# A nanobody against an archaeal C_GCAxxG_C_C family protein

Target, an archaeal C_GCAxxG_C_C family protein: MQGAREDRVKAVKDRATALLAETENCAYSPFVALAEALGLDVGRDGLNAAIGFAGGLSGMGELCGALSAAIAATSAYLSRRSSGSGKFLERHMNVHMATQEVYRRFVAEFGSPYCRVLNPKLDLVSEQQRRKCTHIVRKAVEIALNVIDEAEGRGSA

Starting binder, a nanobody (VHH): QVQLQESGGGLVQAGGSLRLSCAASGRSISTYTLGWYRQAPGKERELVATIFRRGGALYADSVRGRFTIARDNAKNTVYLQMNSLNPEDTAVYYCNALRKVGSGDPYEDYWGQGTQVTVSS

Predicted structure:
Amino acid sequence: MQGAREDRVKAVKDRATALLAETENCAYSPFVALAEALGLDVGRDGLNAAIGFAGGLSGMGELCGALSAAIAATSAYLSRRSSGSGKFLERHMNVHMATQEVYRRFVAEFGSPYCRVLNPKLDLVSEQQRRKCTHIVRKAVEIALNVIDEAEGRGSA
Amino acid sequence: QVQLQESGGGLVQAGGSLRLSCAASGRSISTYTLGWYRQAPGKERELVATIFRRGGALYADSVRGRFTIARDNAKNTVYLQMNSLNPEDTAVYYCNALRKVGSGDPYEDYWGQGTQVTVSS
């Protein structure tokens, strides 16, 4: 059953999907979709910084580009609330807790954070791999949005 | 409770523009994610545009570039600016307000009664 919240999550997932089809970049696409939805003020250079994370860090098969994008967007969004006089790390403890949760949920969903495991050929040539990576991108977006909502919900009541 | 009242619908020629308004009462919209849905006859209701609490906005692909959602928290109102309208935009348009509720219930939402937009060719 589709509720109003699920409609918004689907809209972000659909936007990321459209960008992935256009750019074939699995880090840039979810990052841009999340930046739009979350109102991130990162500018063109900030959005473009995501480009190099595709293919597990520029095609090296390391950390999945979609996971990298989800972590970056979660960090950028939640850091807006990290104010105060303490040391930088202490002020951003809530950010690290949230991005760790993004990582854990991603690995729980897919079994590995690494592009070389999720995409052994390190390309998007086959339709099967494109479908798999699209699903991965969509789930990464969903995880980020859910983790962010949970973090904000703890602060409201 | 939040009550939502849409206005600004009507008949317009293809290529024209309309601006829908959704006035909220009962509670400030500042803590809500707001959106516009539409439903054409015989079709499922679809999310057209949404604006999040901090001002980020997303659009259905069919309206991206033509529609703009905006919120004015001081006036407790959300708007949908609709440009370059075509007959396929003909529908009843509904305002929706979504909020995460404390620890028990994850979300609640409120709906307006809708406003008709008709685009003639």
């Amino acid at each position: 059953m589709q509720g109003a919240r699920e409609d918004r999550v689907k809209a972000v997932k659909d936007r990321a999907t459209a960008l992935l089809a256009e750019t074939e970049n699995c880090a840039y696409s979810p990052f841009v979709a999340l930046a739009e939805a979350l109102g991130l003020d990162v500018g063109r250079d900030g959005l473009n910084a995501a480009i190099g994370f595709a293919g597990g860090l520029s095609g090296m098969g390391e950390l999945c580009g979609a996971l990298s994008a989800a972590i970056a967007a979660t960090s950028a969004y939640l850091s807006r609330r990290s104010s105060g006089s303490g040391k930088f790390l202490e002020r951003h403890m809530n950010v690290h807790m949230a991005t760790q949760e993004v990582y854990r949920r991603f690995v729980a969903e897919f079994g590995s954070p690494y592009c070389r495991v999720l995409n052994p050929k390190l390309d998007l040539v086959s339709e099967q791999q494109r479908r798999k990576c699209t699903h991965i991108v969509r789930k990464a977006v969903e995880i980020a949005l859910n983790v962010i909502d949970e973090a904000e919900g703890r602060g409201s009541a | 409770q939040v009550q939502l009242q849409e206005s600004g619908g009507g008949l317009v020629q293809a290529g024209g523009s309309l601006r829908l308004s959704c006035a909220a009462s009962g509670r400030s919209i500042s803590t809500y994610t707001l959106g516009w849905y539409r439903q054409a006859p015989g079709k499922e209701r679809e999310l057209v545009a949404t604006i999040f609490r901090r001002g980020g906005a997303l659009y259905a692909d069919s309206v991206r570039g033509r529609f703009t959602i905006a919120r004015d928290n001081a006036k407790n109102t959300v708007y949908l600016q609709m440009n370059s309208l075509n007959p396929e935009d003909t529908a009843v348009y509904y305002c929706n307000a979504l909020r995460k509720v404390g620890s028990g219930d994850p979300y609640e939402d409120y709906w307006g009664q809708g406003t008709q937009v008709t685009v003639s060719s």

The site is mostly helical. The binder's Thr33, Tyr37, Leu47, Thr50, Phe52 and Asn96 gather around the target's Arg8. CDR2 also reaches target Ala37, Tyr77 and Glu152, while CDR3 meets Ala4, Arg5 and Asp149.

All structures and binding effects here are computed predictions, and none comes from an experiment. Numbering runs sequentially along each chain, without an antibody scheme. Mutations are always in the binder, and each variant is compared with the baseline, the best design up to that point.

## The CDR2 loop

L58W replaces a CDR2 leucine that rests against target Ala11, Val12 and Ala37. The resulting complex is likely looser than the baseline's, so leucine stays. The variant has no reliable modelled pose, but tryptophan may simply be too bulky for this small hydrophobic patch.

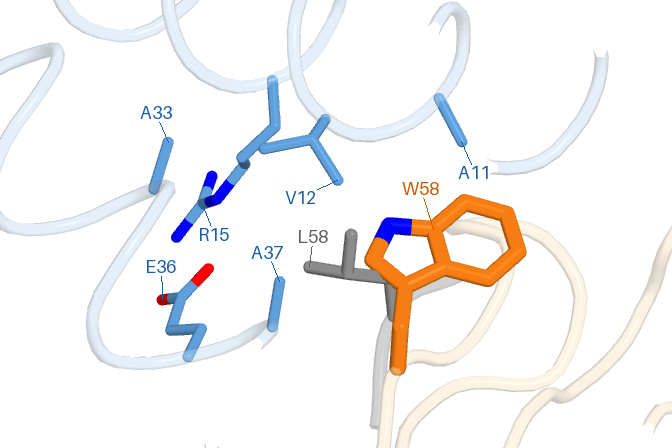
L58W near target Ala11, Val12 and Ala37, with the old side chain gray, the new one orange and target residues blue. Throughout, dashed lines are the polar contacts of just the one model drawn; the text goes by what most predictions agree on, which may be fewer bonds.

A57T changes a CDR2 alanine that only grazes target Glu36. The mutation raises predicted affinity and joins the baseline. Thr57 forms a backbone-to-backbone hydrogen bond with Glu36, and binder Arg54 no longer sits close to the like charge of target Arg80. Both changes suggest that the loop settles into a more favorable position.

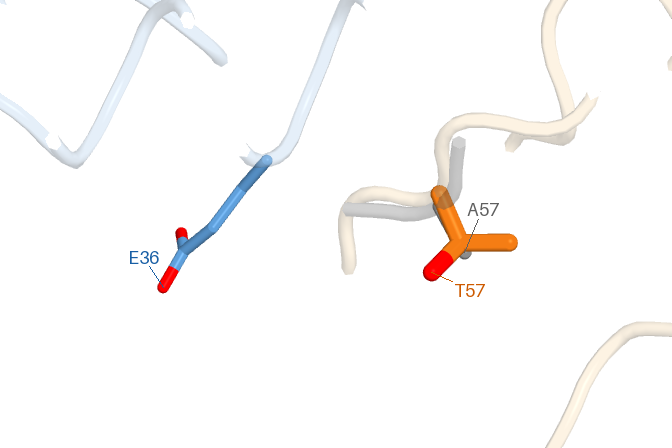
A57T beside target Glu36.

R53H removes a CDR2 arginine that forms a salt bridge with target Glu152. This is expected to strengthen the complex, and it is carried forward. His53 hydrogen-bonds to Glu152 instead. Next door, binder Arg54 gives up a hydrogen bond to target Tyr77 and its proximity to the positive Arg81, then packs against Leu38 and forms a salt bridge with Asp149. The benefit may come largely from this neighbor's rearrangement.

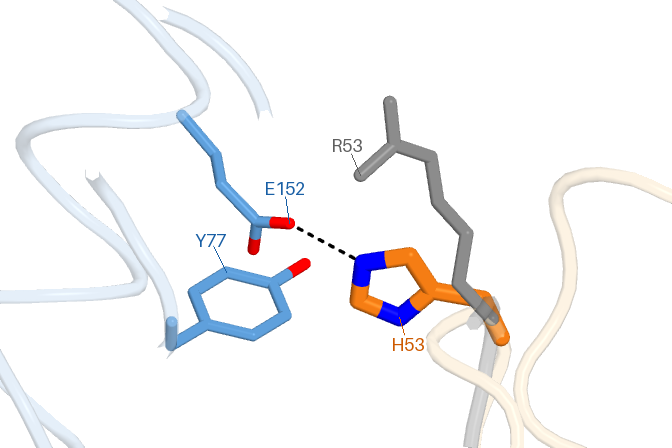
R53H with target Tyr77 and Glu152.

G56N adds a side chain to a CDR2 glycine lying lightly against target Glu36, Ala37, Leu38 and Gly39. The variant is predicted to perform far worse than the baseline and is dropped. No dependable pose emerges. Glycine takes little room and allows backbone angles that other residues disfavor, and either property could matter here.

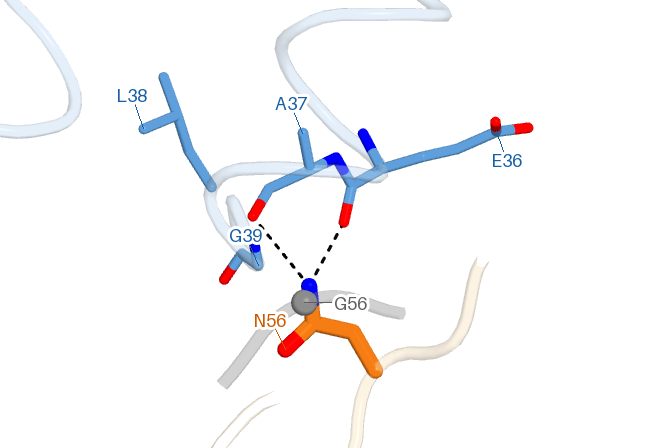
G56N beside target Glu36 through Gly39.

R54Y replaces the CDR2 arginine that now touches target Leu38 and Tyr77 and pairs with Asp149. The complex is likely tighter, making this the new baseline. Tyr54 packs against Leu38, Tyr77, Leu145, Ile148 and Asp149, hydrogen-bonds to Asp149, and makes a backbone hydrogen bond with Arg80.

Elsewhere, binder Phe52 reaches target Val12 and binder Gly56 gains a backbone-to-backbone hydrogen bond with Ala37, although binder Leu98 loses touch with Arg8. Tyrosine probably suits this pocket because its ring covers hydrophobic surface while its hydroxyl can satisfy a polar partner.

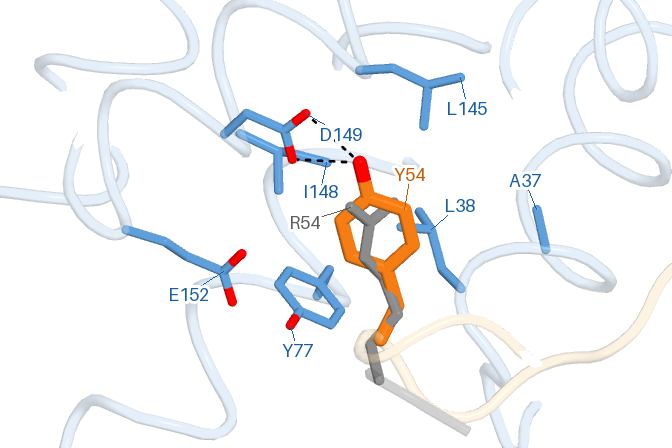
R54Y among target Leu38, Tyr77, Leu145, Ile148 and Asp149.

## Around target Arg8 and Asp149

T33D changes a CDR1 threonine that packs against target Arg8. Predicted affinity rises, and Asp33 enters the baseline. It still packs against Arg8, while binder Asn96 gains a backbone hydrogen bond to that arginine and Leu98 regains contact with it. Binder Tyr37 loses its own hydrogen bond to Arg8. A small, negative side chain plausibly complements the arginine, though the model shows no salt bridge between them.

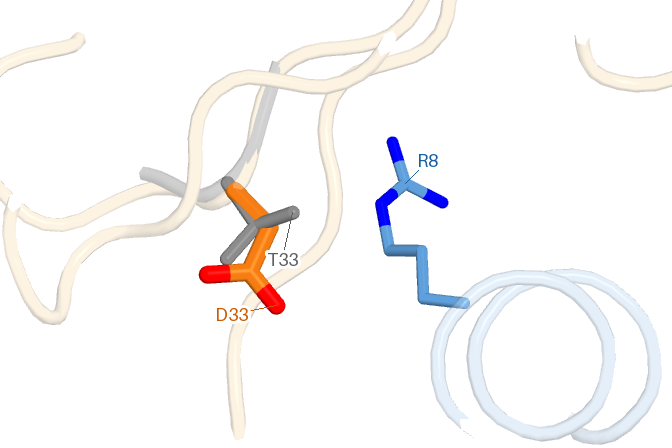
T33D beside target Arg8.

L98A shortens a CDR3 leucine that lies against target Ala4, Arg5 and Arg8. The mutation is expected to weaken the complex, so Leu98 is retained. Alanine only brushes Ala4 and Arg8. The binder also loses the Asn96 backbone bond to Arg8, the Lys100 contact with Asp149 and the Asp109 contact with Ala4. Leucine thus appears both to fill space and to position the surrounding loop.

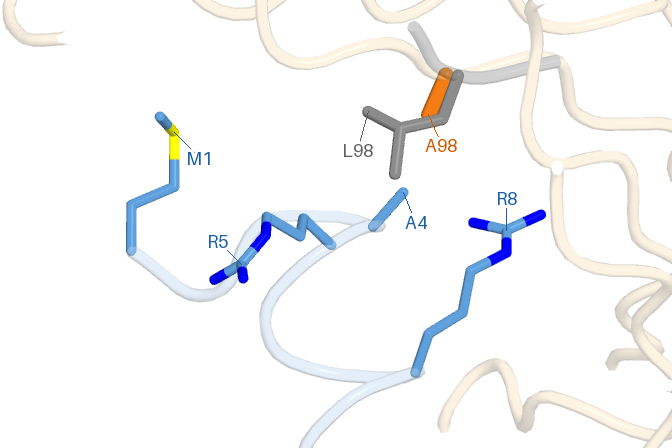
L98A with target Met1, Ala4, Arg5 and Arg8.

K100R exchanges a CDR3 lysine that packs against target Asp149. The variant is predicted to perform on par with the baseline, which keeps lysine. Arginine makes the same contact, so the two long, positive side chains seem interchangeable here.

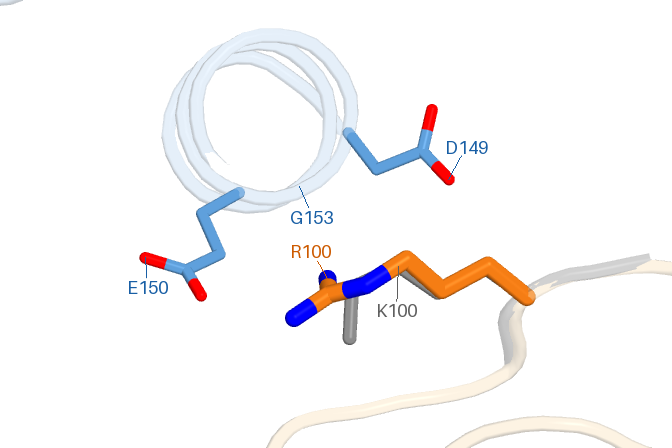
K100R near target Asp149, Glu150 and Gly153.

## Where the loops meet target Glu36, Ala37 and Gly153

T57H replaces the CDR2 threonine whose backbone bonds to that of target Glu36. The complex is likely no different in strength, and Thr57 remains. Histidine preserves the bond, as is reasonable for an interaction between main-chain atoms. The contacts do not explain why both residues support it when alanine does not.

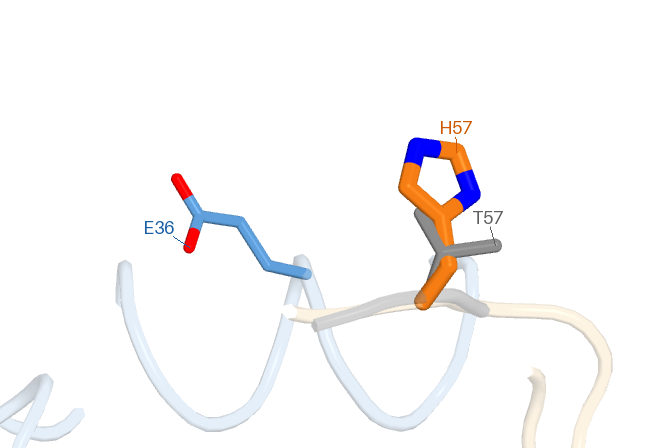
T57H beside target Glu36.

G56F puts an aromatic ring on the CDR2 glycine, now bonded backbone to backbone with target Ala37. It lowers predicted affinity sharply and is set aside. As with asparagine, there is no trustworthy pose. The ring probably cannot fit where the two main chains approach so closely.

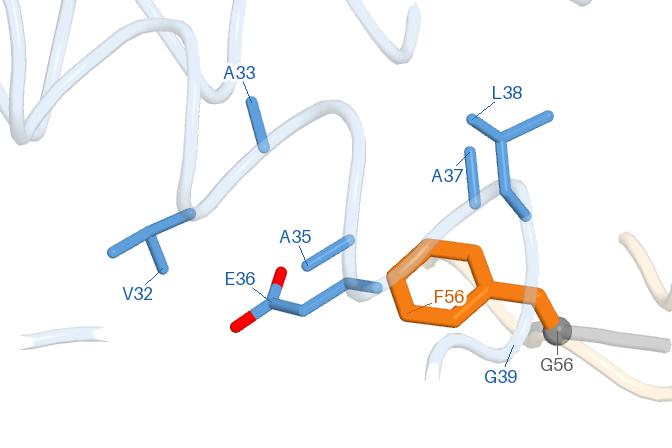
G56F laid onto the baseline's pose, near target Glu36 through Gly39.

S103G trims a CDR3 serine that skims target Gly153, Arg154 and Ala157. This is expected to leave binding essentially unchanged, and the baseline stands. Gly103 makes no lasting contact with the target, suggesting that the serine contributes little.

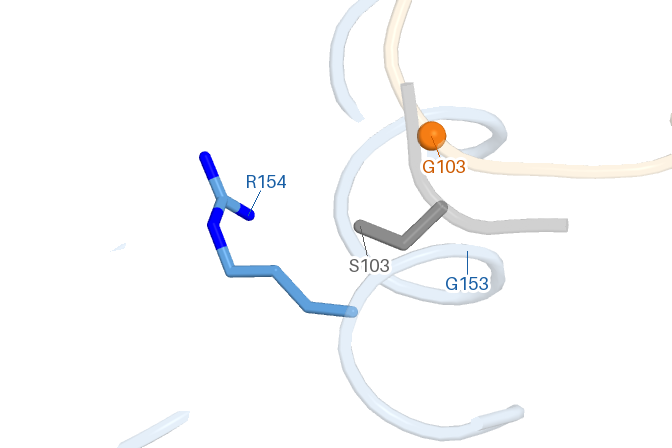
S103G near target Gly153 and Arg154.

## Side chains in CDR1, CDR2 and CDR3

D33Y replaces the CDR1 aspartate that packs against target Arg8. The variant is predicted to perform far worse, so aspartate stays. Tyr33 still touches Arg8 and even adds a hydrogen bond to target Asp149. However, binder Asn96 loses its backbone bond to Arg8, and binder Asp109 leaves Ala4. The added bond apparently cannot make up for a lost charge and a disturbed CDR3.

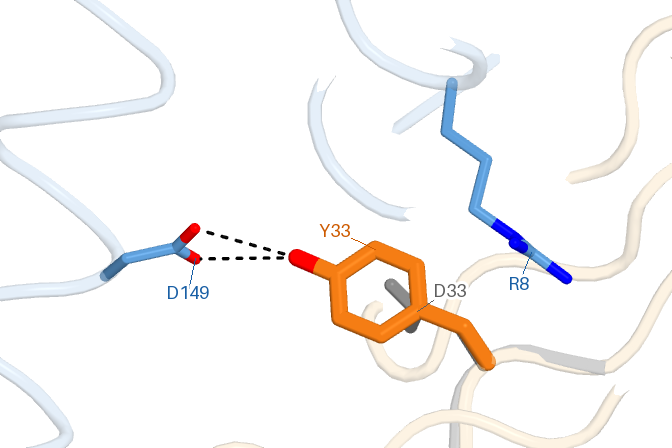
D33Y with target Arg8 and Asp149.

G56S gives the CDR2 glycine, backbone-bonded to target Ala37, a small polar side chain. The complex is likely much looser, and the mutation is discarded. Ser56 hydrogen-bonds to the Ala37 backbone, and binder Lys100 gains a salt bridge with Asp149. Yet three binder contacts disappear: Asp33 with Arg8, Phe52 with Val12, and His53 with Glu152. Even a small side chain here seems to shift the binder out of place.

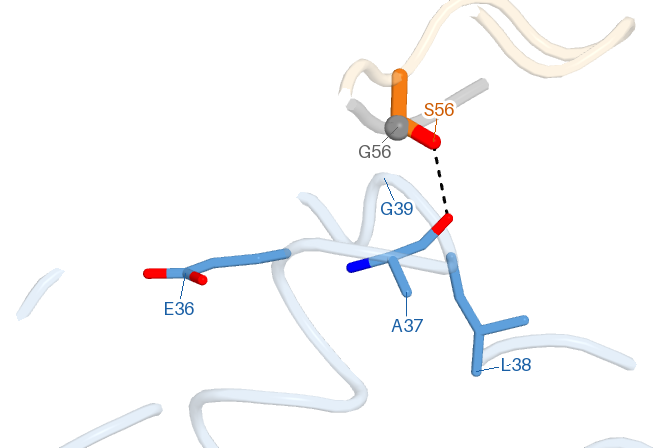
G56S beside target Glu36 through Gly39.

S103T adds a methyl group to the CDR3 serine at the fringe of target Gly153, Arg154 and Ala157. Predicted affinity stays about the same, and serine is kept. Like glycine, threonine finds no steady partner, so this position seems peripheral to the interface.

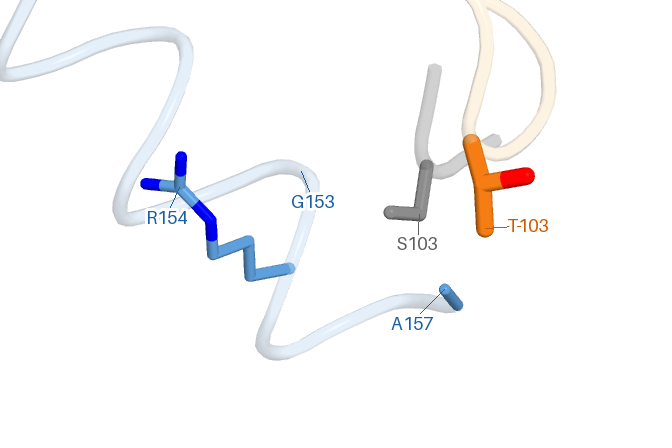
S103T near target Gly153, Arg154 and Ala157.

D33F places a nonpolar ring where the CDR1 aspartate meets target Arg8. It is expected to weaken the complex greatly and is not adopted. Phe33 packs against Arg8, but the two CDR3 contacts lost with tyrosine vanish again, along with that of binder Lys100 with Asp149. Touching the arginine is evidently not enough.

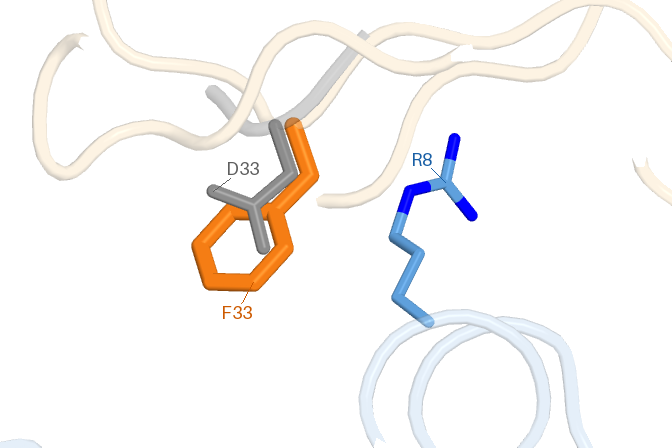
D33F beside target Arg8.

D33Q swaps the same aspartate against target Arg8 for a longer, neutral amide. The variant is predicted to fall far below the baseline, which retains Asp33. Glutamine keeps the Arg8 contact but loses the same three CDR3 contacts as phenylalanine, so the problem is not specific to rings. Every replacement for aspartate is both larger and uncharged, so size and charge cannot be separated.

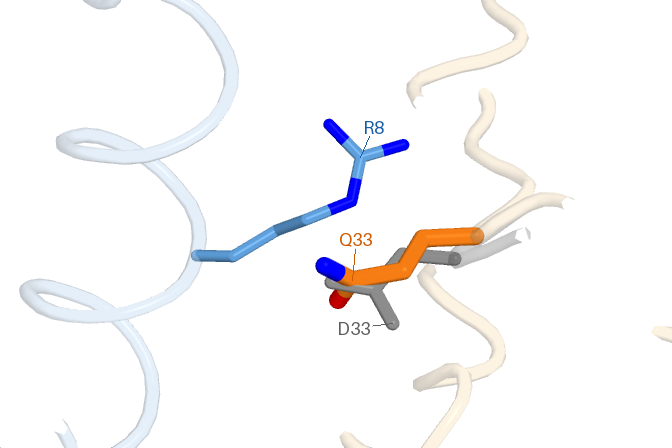
D33Q beside target Arg8.

G56I introduces a branched, hydrophobic side chain at the CDR2 glycine bonded to target Ala37. The complex is likely far looser, and glycine stays. No convincing pose is found. Small, large, polar and nonpolar replacements all fare poorly, which points to a need for glycine's compactness or backbone freedom.

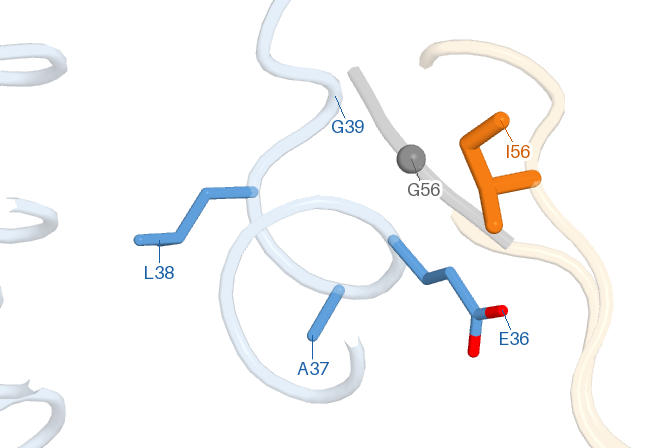
G56I beside target Glu36 through Gly39.

## What this target wants from a binder

The best design carries T33D+R53H+R54Y+A57T. It is predicted to bind far better than the starting nanobody, and its interface is modelled with confidence.

Its sequence: QVQLQESGGGLVQAGGSLRLSCAASGRSISTYDLGWYRQAPGKERELVATIFHYGGTLYADSVRGRFTIARDNAKNTVYLQMNSLNPEDTAVYYCNALRKVGSGDPYEDYWGQGTQVTVSS

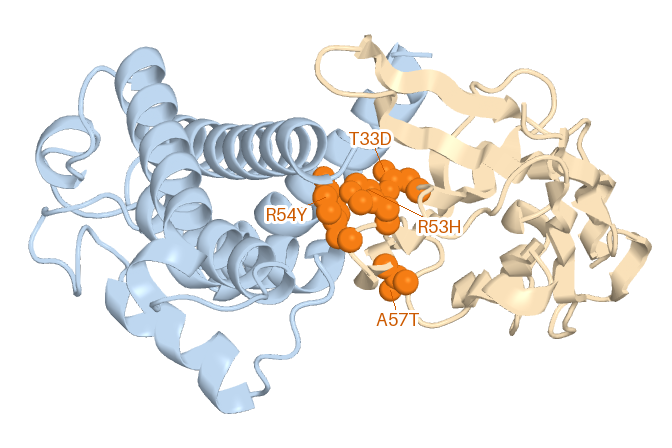
The whole final complex, with the target pale blue, the binder pale orange and side chains that differ from the start as orange spheres.

The predictions favor a close fit around target Arg8, with a small, acidic residue at binder position 33 and leucine's hydrophobic bulk at 98. Binder Tyr37, Leu47, Thr50, Phe52, Asn96 and Tyr107 also contact this target helix, but their individual contributions are untested.

In CDR2, they favor histidine at 53 facing target Glu152, and tyrosine at 54 in the pocket formed by Leu38, Tyr77, Leu145, Ile148 and Asp149. Glycine at 56 and threonine or histidine at 57 allow backbone bonds to target Ala37 and Glu36, while leucine at 58 covers the patch around Val12. Position 100 accepts lysine or arginine, and 103 accepts serine, glycine or threonine.

The changes to avoid, according to the predictions, are a side chain at 56, larger neutral residues at 33, tryptophan at 58 and alanine at 98.